# Editing a minibinder against a Costars family protein

The starting design is a helical minibinder of 94 residues that rests its second and third helices against a eukaryotic Costars family protein.

Target sequence: MNVEEEVGRLKEEIRRLGQQQQDGSCKVKFGVLFNDDRCANIFEALVGTLRAAKKRKVVTYDGELLLQGVHDNVEITLLPSAAAPA

Starting design: MPRVKELITQILEVIRELINMGHDVQFFSEMEEYFKVMKKDPGKELQIFKNNVRQIVGLMERHIREEPASPEAFERLKKLLRLLKELRDELEKQ

Backbone model:
């Protein structure tokens, strides 16, 4: 799966697992993503996919390196798709 | 776990060199902080540590492939990746 496909799938999974906000964004904790069995089967390296998505301004979150057991409660925000290409 | 702690020490030395060069400072500062904590007791949450090291190896492979680096930084990145892979392999023995 290429990086563009990885990021596209990540958006789908954040929408599935997260909470939609009134501004059109969607929020989910990092720990929810990495503990989900479906995400485990989709993403070979979830943290790498998240970093690629952040560099592309598809998601935002605090910090640069997300680590299991340390950053489980870090909130990942999927930015509204209305202003950017899917 | 003496071998694991030795590898973490070498990893921290290379990370510090990368930070001092100004190469991706925030990313490597966060990595440095994690390994400093794990050096104290790498067996406490061993499975989580194994998982994080696997993720960090993959991140470093992508970083080396995609991010520009000075020749000096590039040599340190290659050394760091070798040490991380060795750590991954050593942790699988534990």
């Amino acid at each position: 799966m290429n990086v563009e496909e990885e990021v596209g799938r990540l958006k789908e999974e954040i929408r599935r697992l997260g909470q939609q906000q009134q501004d059109g964004s969607c929020k989910v904790k990092f720990g929810v993503l990495f503990n989900d069995d479906r995400c485990a089967n989709i993403f070979e390296a979830l943290v790498g996919t998240l970093r690629a998505a952040k560099k592309r301004k598809v998601v935002t979150y605090d910090g640069e390196l997300l680590l299991q057991g340390v950053h489980d409660n870090v909130e990942i925000t999927l930015l509204p798709s209305a202003a950017a290409p899917a | 776990m003496p071998r694991v702690k030795e590898l973490i020490t070498q990893i921290l030395e290379v990370i510090r060199e990368l930070i001092n060069m100004g190469h991706d400072v925030q990313f490597f500062s966060e990595m440095e902080e994690y390994f400093k904590v794990m050096k104290k007791d790498p067996g406490k949450e061993l499975q989580i540590f194994k998982n994080n090291v696997r993720q960090i190896v993959g991140l470093m492979e992508r970083h080396i492939r995609e991010e520009p680096a000075s020749p000096e930084a590039f040599e340190r990145l290659k050394k760091l990746l070798r040490l991380l892979k060795e750590l991954r392999d050593e942790l699988e023995k534990q």

The binder's helix 2 lies along a target loop, with Phe27, Glu30, Met31 and Tyr34 covering parts of the target's stretch from Gly63 to Val70. Helix 3 runs from Leu67 and Gln68 in that loop to the target helix bearing Val47 and Gly48. Salt bridges join binder Asp24, Arg62 and Glu67 to target Arg51, Glu6 and Lys55, respectively.

All structures and changes in binding described here come from computation, not experiment. Each variant is compared with the parent sequence, meaning the best design up to that point.

## F27Y

Problem: What happens when Phe27, in the binder's helix 2, gains a hydroxyl group?

Solution: F27Y is predicted to bind worse and is set aside. Both rings lie against target Arg51, Glu64 and Leu65, so no lost contact explains it. The hydroxyl may be costly to bury without a hydrogen-bond partner.

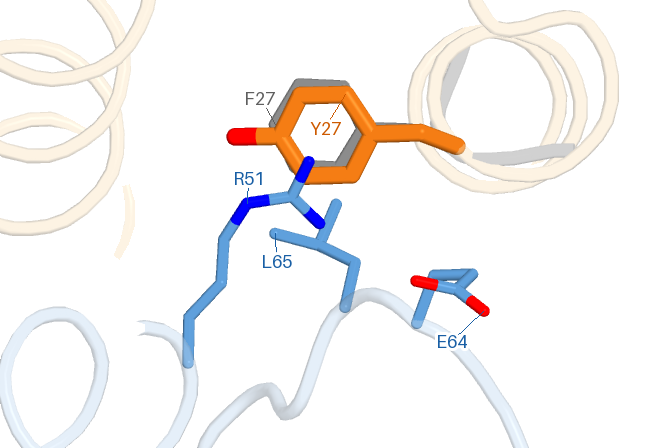
F27Y, with the old side chain in gray, the new one in orange, and target Arg51, Glu64 and Leu65 in blue. The close-ups each come from a single predicted structure, whose polar contacts are dashed; the description keeps to bonds found in a majority of the models.

## R62N

Problem: How does a short, neutral asparagine compare with Arg62 in the binder's helix 3?

Solution: R62N leaves predicted affinity about the same, and the parent sequence stays. The salt bridge to target Glu6 disappears, and asparagine only grazes target Gly48. That bridge seems dispensable, although other charged contacts shift too.

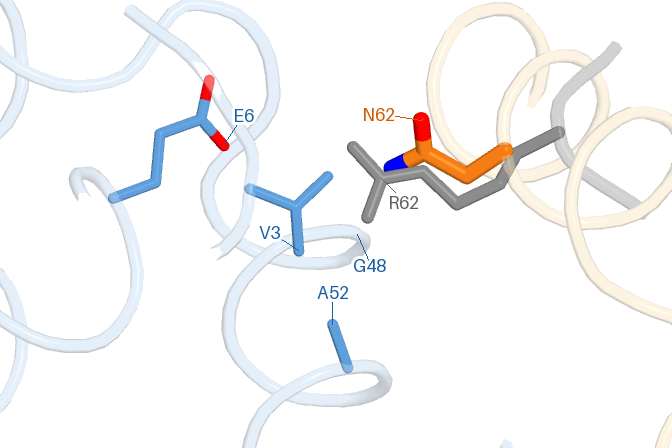
R62N with target Val3, Glu6, Gly48 and Ala52.

## N51Y

Problem: What does an aromatic ring do in place of the binder's Asn51, in helix 3?

Solution: Predicted affinity falls with N51Y, so asparagine stays. Its hydrogen bond to target Gln68 gives way to tyrosine resting against target Phe34 and Gln68. The added surface apparently does not repay the loss of a well-placed polar contact.

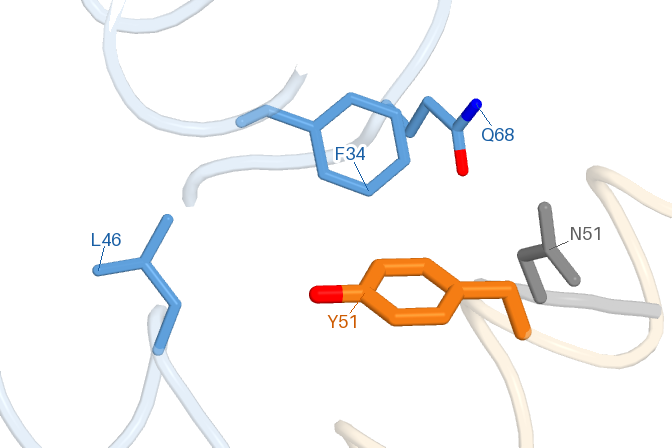
N51Y beside target Phe34, Leu46 and Gln68.

## M38K

Problem: What follows from replacing Met38, in the binder's helix 2, with a charged lysine?

Solution: M38K is expected to enhance affinity and enters the parent sequence. Neither side chain keeps a stable contact with the target, so the effect is probably indirect. Elsewhere, binder Arg62 gains a hydrogen bond to the backbone of target Gly48, while binder Asp24 comes near the similarly charged target Glu64. These mixed changes leave the cause uncertain.

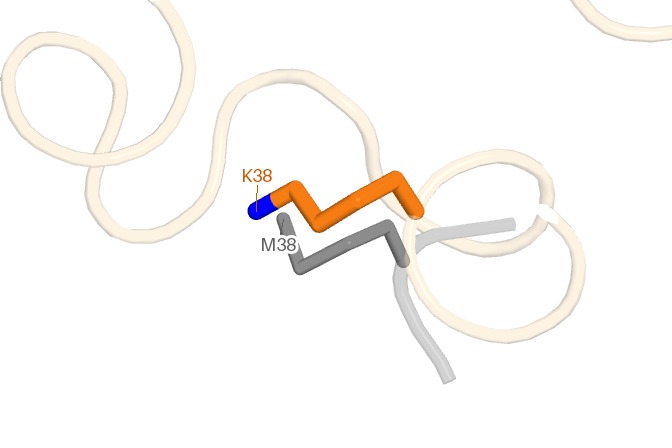
M38K, with no target residue close enough to be drawn.

## F27Y alongside Lys38

Problem: With Lys38 now in the binder, how does tyrosine fare in place of its Phe27?

Solution: F27Y is again a poorer predicted binder and is dropped. The ring still meets target Arg51, Glu64 and Leu65. Binder Tyr34 gains contact with target Val70, and binder Asp24 moves clear of target Glu64, but these shifts apparently cannot offset the hydroxyl.

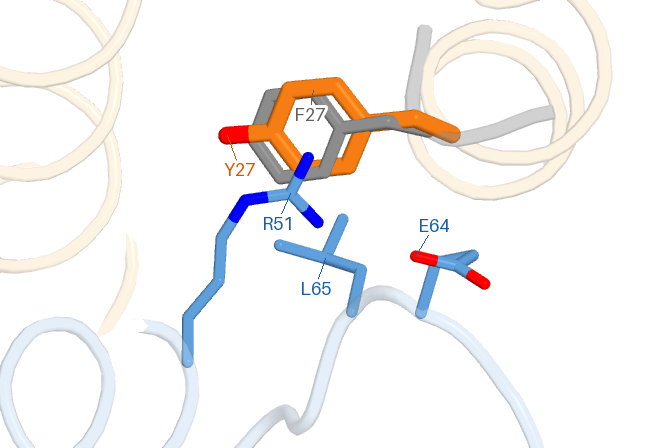
F27Y among target Arg51, Glu64 and Leu65.

## I48A

Problem: What is the effect of trimming the binder's Ile48, in helix 3, to alanine?

Solution: I48A is predicted to bind about as well, and is not adopted. Alanine still touches target Gln68, suggesting that this contact needs little bulk. Binder Arg62 loses its hydrogen bond to target Gly48 at no evident cost.

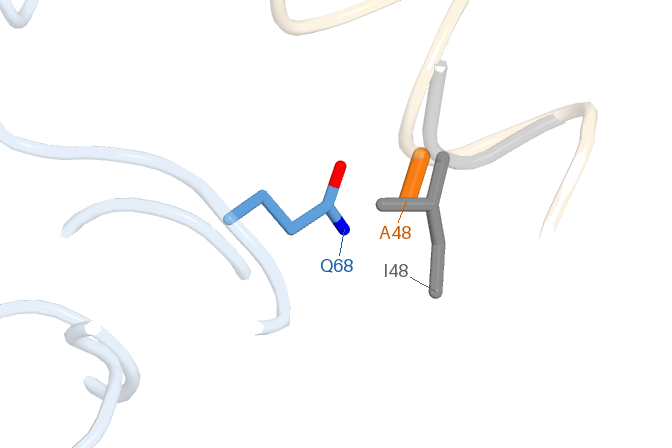
I48A next to target Gln68.

## Q55N

Problem: What happens if the binder's Gln55, in helix 3, is shortened by one carbon?

Solution: Predicted affinity holds roughly steady with Q55N, and glutamine remains. In the parent sequence, it touches target Phe34, Ala45 and Val47 and hydrogen-bonds to the backbone of target Leu46 and Val47. Asparagine merely rests against Val47, while binder Tyr34 gains contact with target Val70. The contacts do not explain why the loss matters so little.

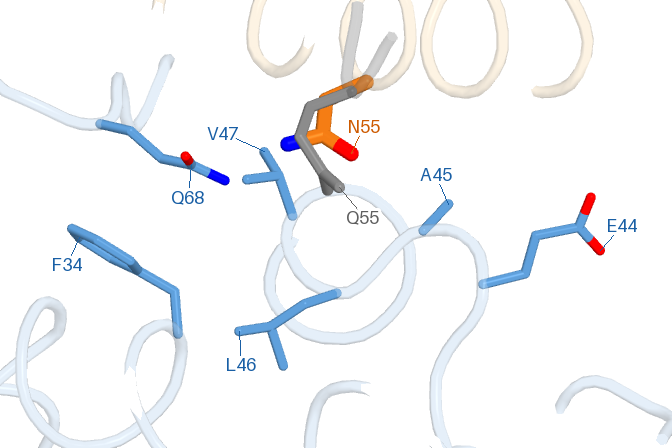
Q55N with target Phe34, Glu44, Ala45, Leu46, Val47 and Gln68.

## E33R

Problem: What does reversing the charge of the binder's Glu33, in helix 2, do?

Solution: E33R is expected to reduce affinity and is discarded. Neither residue engages the target consistently. Among the shifts elsewhere, binder Glu67 gains a salt bridge to target Arg51, binder Gln55 leaves target Ala45, and binder Arg62 loses its hydrogen bond to target Gly48. An indirect effect on how the helices sit is possible.

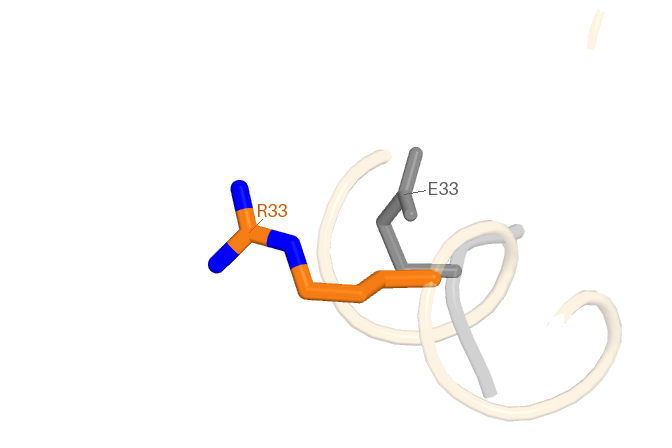
E33R, with no target residue within drawing range.

## E67D

Problem: How does a shorter acid compare with Glu67, in a loop of the binder?

Solution: E67D makes little difference to predicted affinity, so the parent sequence stands. Aspartate keeps the salt bridge to target Lys55, which suggests that either length can deliver the negative charge.

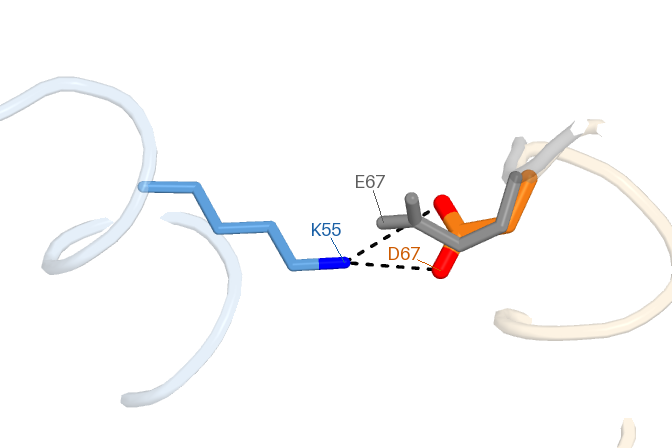
E67D beside target Lys55.

## Y34L

Problem: What comes of exchanging the binder's Tyr34, in helix 2, for leucine?

Solution: Y34L is predicted to bind far worse, and tyrosine is retained. Both side chains touch target Leu67. Binder Arg62 loses its hydrogen bond to target Gly48, but that also happens in neutral variants, so the contacts do not account for so large a drop. The broad ring may cover the target loop or brace the binder's helices in a way leucine cannot.

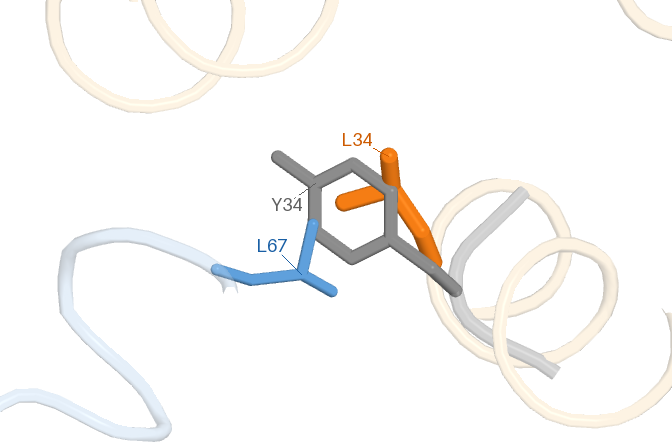
Y34L with target Leu67.

## H63I

Problem: What does a branched, nonpolar isoleucine do in place of the binder's His63, in helix 3?

Solution: Predicted affinity rises with H63I, and the edit is carried forward. Histidine has no lasting target contact, whereas isoleucine lies against target Arg51, plausibly along the nonpolar stem of that side chain. Binder Glu67 also switches its salt bridge from target Lys55 to Arg51, and binder Tyr34 reaches target Val70. Engaging both the stem and the charge of Arg51 may explain the gain.

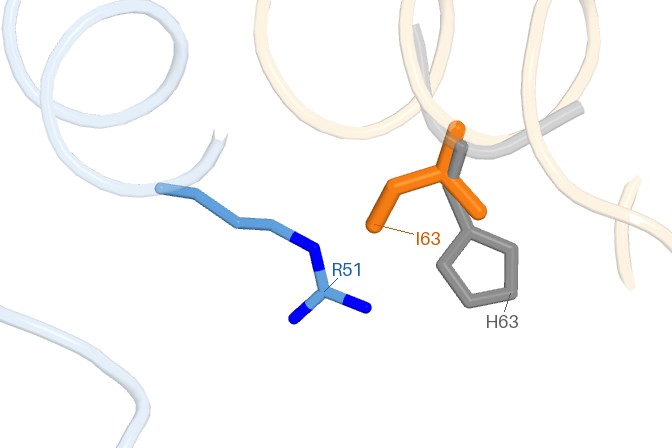
H63I next to target Arg51.

## E30M

Problem: How does methionine compare with the binder's Glu30, in helix 2?

Solution: E30M is a comparable predicted binder and is not taken up. Glutamate touches target Gly63 and Glu64 and hydrogen-bonds to the backbone of target Glu64 and Leu65. Methionine gives up those bonds but lies along the same stretch, so nonpolar contact may compensate.

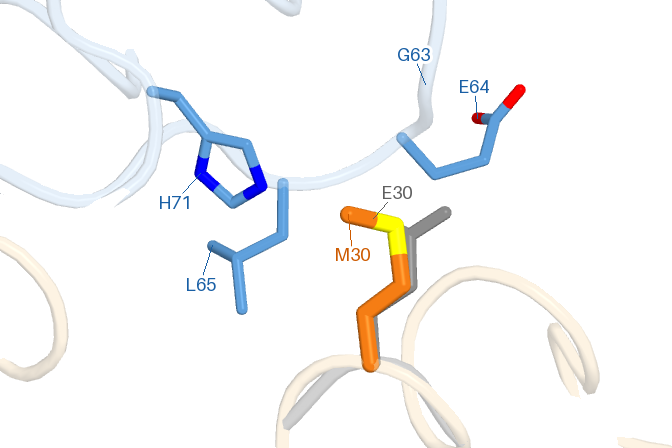
E30M with target Gly63, Glu64, Leu65 and His71.

## E67K

Problem: What happens when the binder's loop residue Glu67 becomes lysine?

Solution: Predicted affinity is lower with E67K, so glutamate stays. The salt bridge to target Arg51 and the contact with target Lys55 both vanish, and lysine finds no stable partner. Together with the tolerated aspartate, this suggests that the basic patch prefers an acid opposite it.

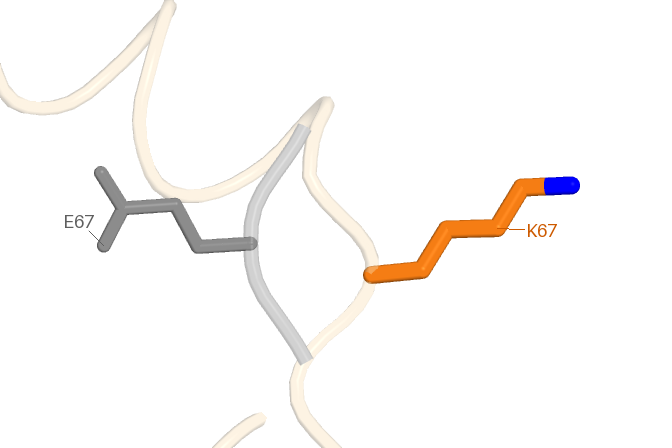
E67K, with the old binder laid onto the new pose and no target residue near enough to be drawn.

## F27L

Problem: What follows when leucine replaces the aromatic Phe27 in the binder's helix 2?

Solution: F27L is predicted to bind better and joins the parent sequence. Both residues touch target Glu64 and Leu65. Binder Arg62 regains its hydrogen bond to the backbone of target Gly48, while binder Leu59 leaves target Val47. A smaller nonpolar side chain may fit more comfortably against the target loop.

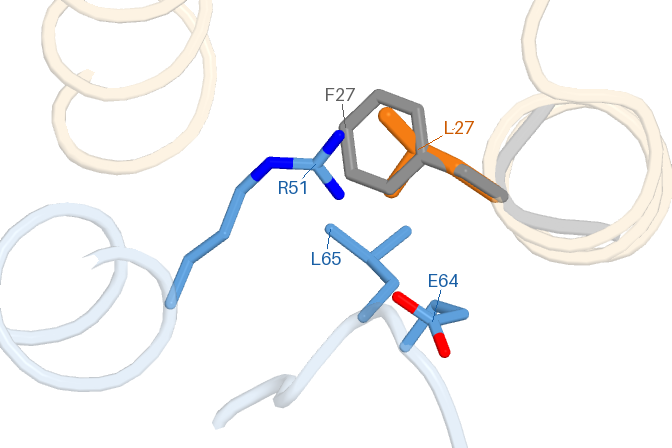
F27L among target Arg51, Glu64 and Leu65.

## L27Y

Problem: How does tyrosine compare with the binder's new Leu27?

Solution: Predicted affinity falls sharply with L27Y, and leucine is kept. Tyrosine touches target Arg51 as well as Glu64 and Leu65, but binder Glu30 loses contact with target Gly63, and binder Arg62 loses its hydrogen bond to target Gly48. The order of leucine, then phenylalanine, then tyrosine is consistent with a tight site that disfavors bulk and added polarity.

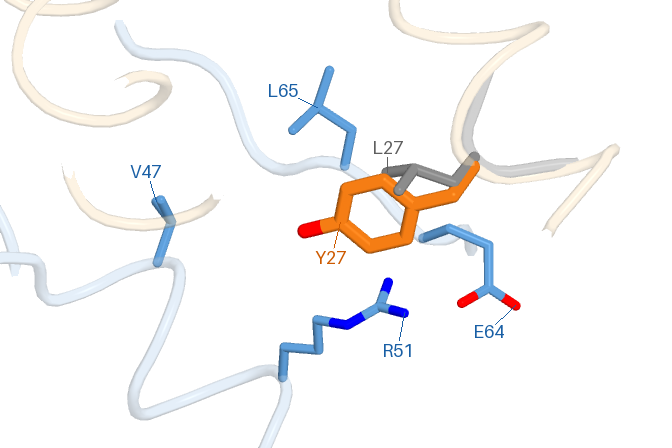
L27Y with target Val47, Arg51, Glu64 and Leu65.

## G58D

Problem: What does adding an acidic side chain at the binder's Gly58, in helix 3, do?

Solution: G58D is expected to leave affinity much as it is, and glycine remains. Aspartate makes fuller contact with target Ala45, which glycine only brushes, and binder Glu67 now meets target Lys55 through a salt bridge. However, binder Gln55 leaves target Phe34 and binder Arg62 loses its hydrogen bond to target Gly48, so gains and losses may cancel.

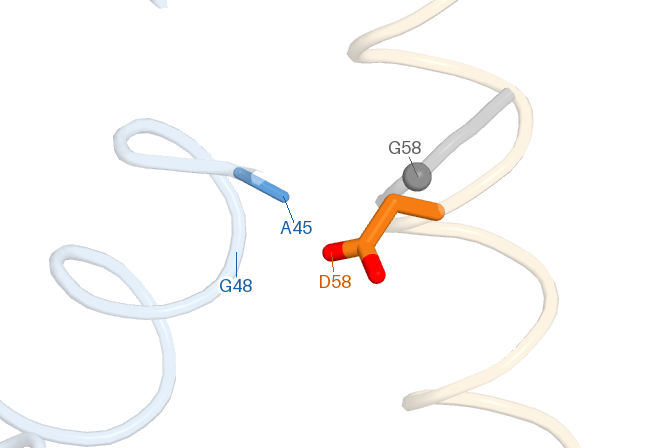
G58D beside target Ala45 and Gly48.

## M38K/H63I/F27L

The best design overall carries M38K/H63I/F27L. It is predicted to bind far better than the starting design, and its interface is modelled with confidence.

Final design: MPRVKELITQILEVIRELINMGHDVQLFSEMEEYFKVKKKDPGKELQIFKNNVRQIVGLMERIIREEPASPEAFERLKKLLRLLKELRDELEKQ

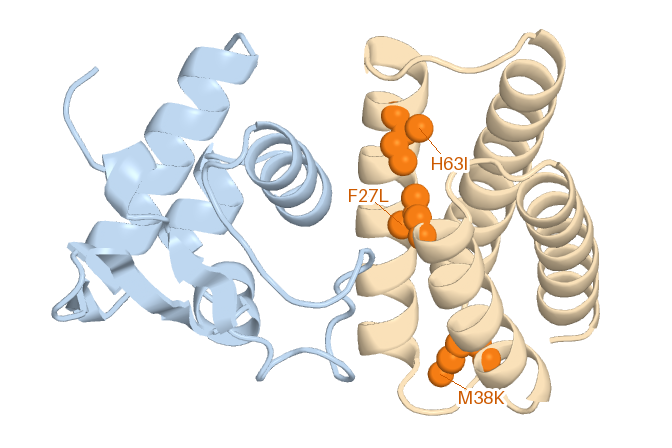
The whole final complex, with the target in pale blue, the binder in pale orange and the side chains changed by M38K/H63I/F27L as orange spheres.

## What this target wants from a binder

Along the target loop that holds Glu64, Leu65, Leu67 and Gln68, the predictions favor a compact nonpolar leucine at binder position 27, a tyrosine at 34, and a small hydrogen-bonding side chain such as asparagine at 51. Binder Met31 and Asn52 also line this loop, though no variant tests them.

Around target Arg51, the predictions favor nonpolar contact from binder Ile63 and an acid at binder position 67, with the untested binder Asp24 also forming a salt bridge. Away from direct contact, they prefer lysine to methionine at binder position 38 and glutamate to arginine at 33. Binder positions 30, 48, 55, 58 and 62 each tolerate the one replacement tried.

At the interface, the choices the predictions advise against are tyrosine at binder position 27 or 51, leucine in place of the ring at 34, and a positive charge at 67 facing the target's Arg51 and Lys55.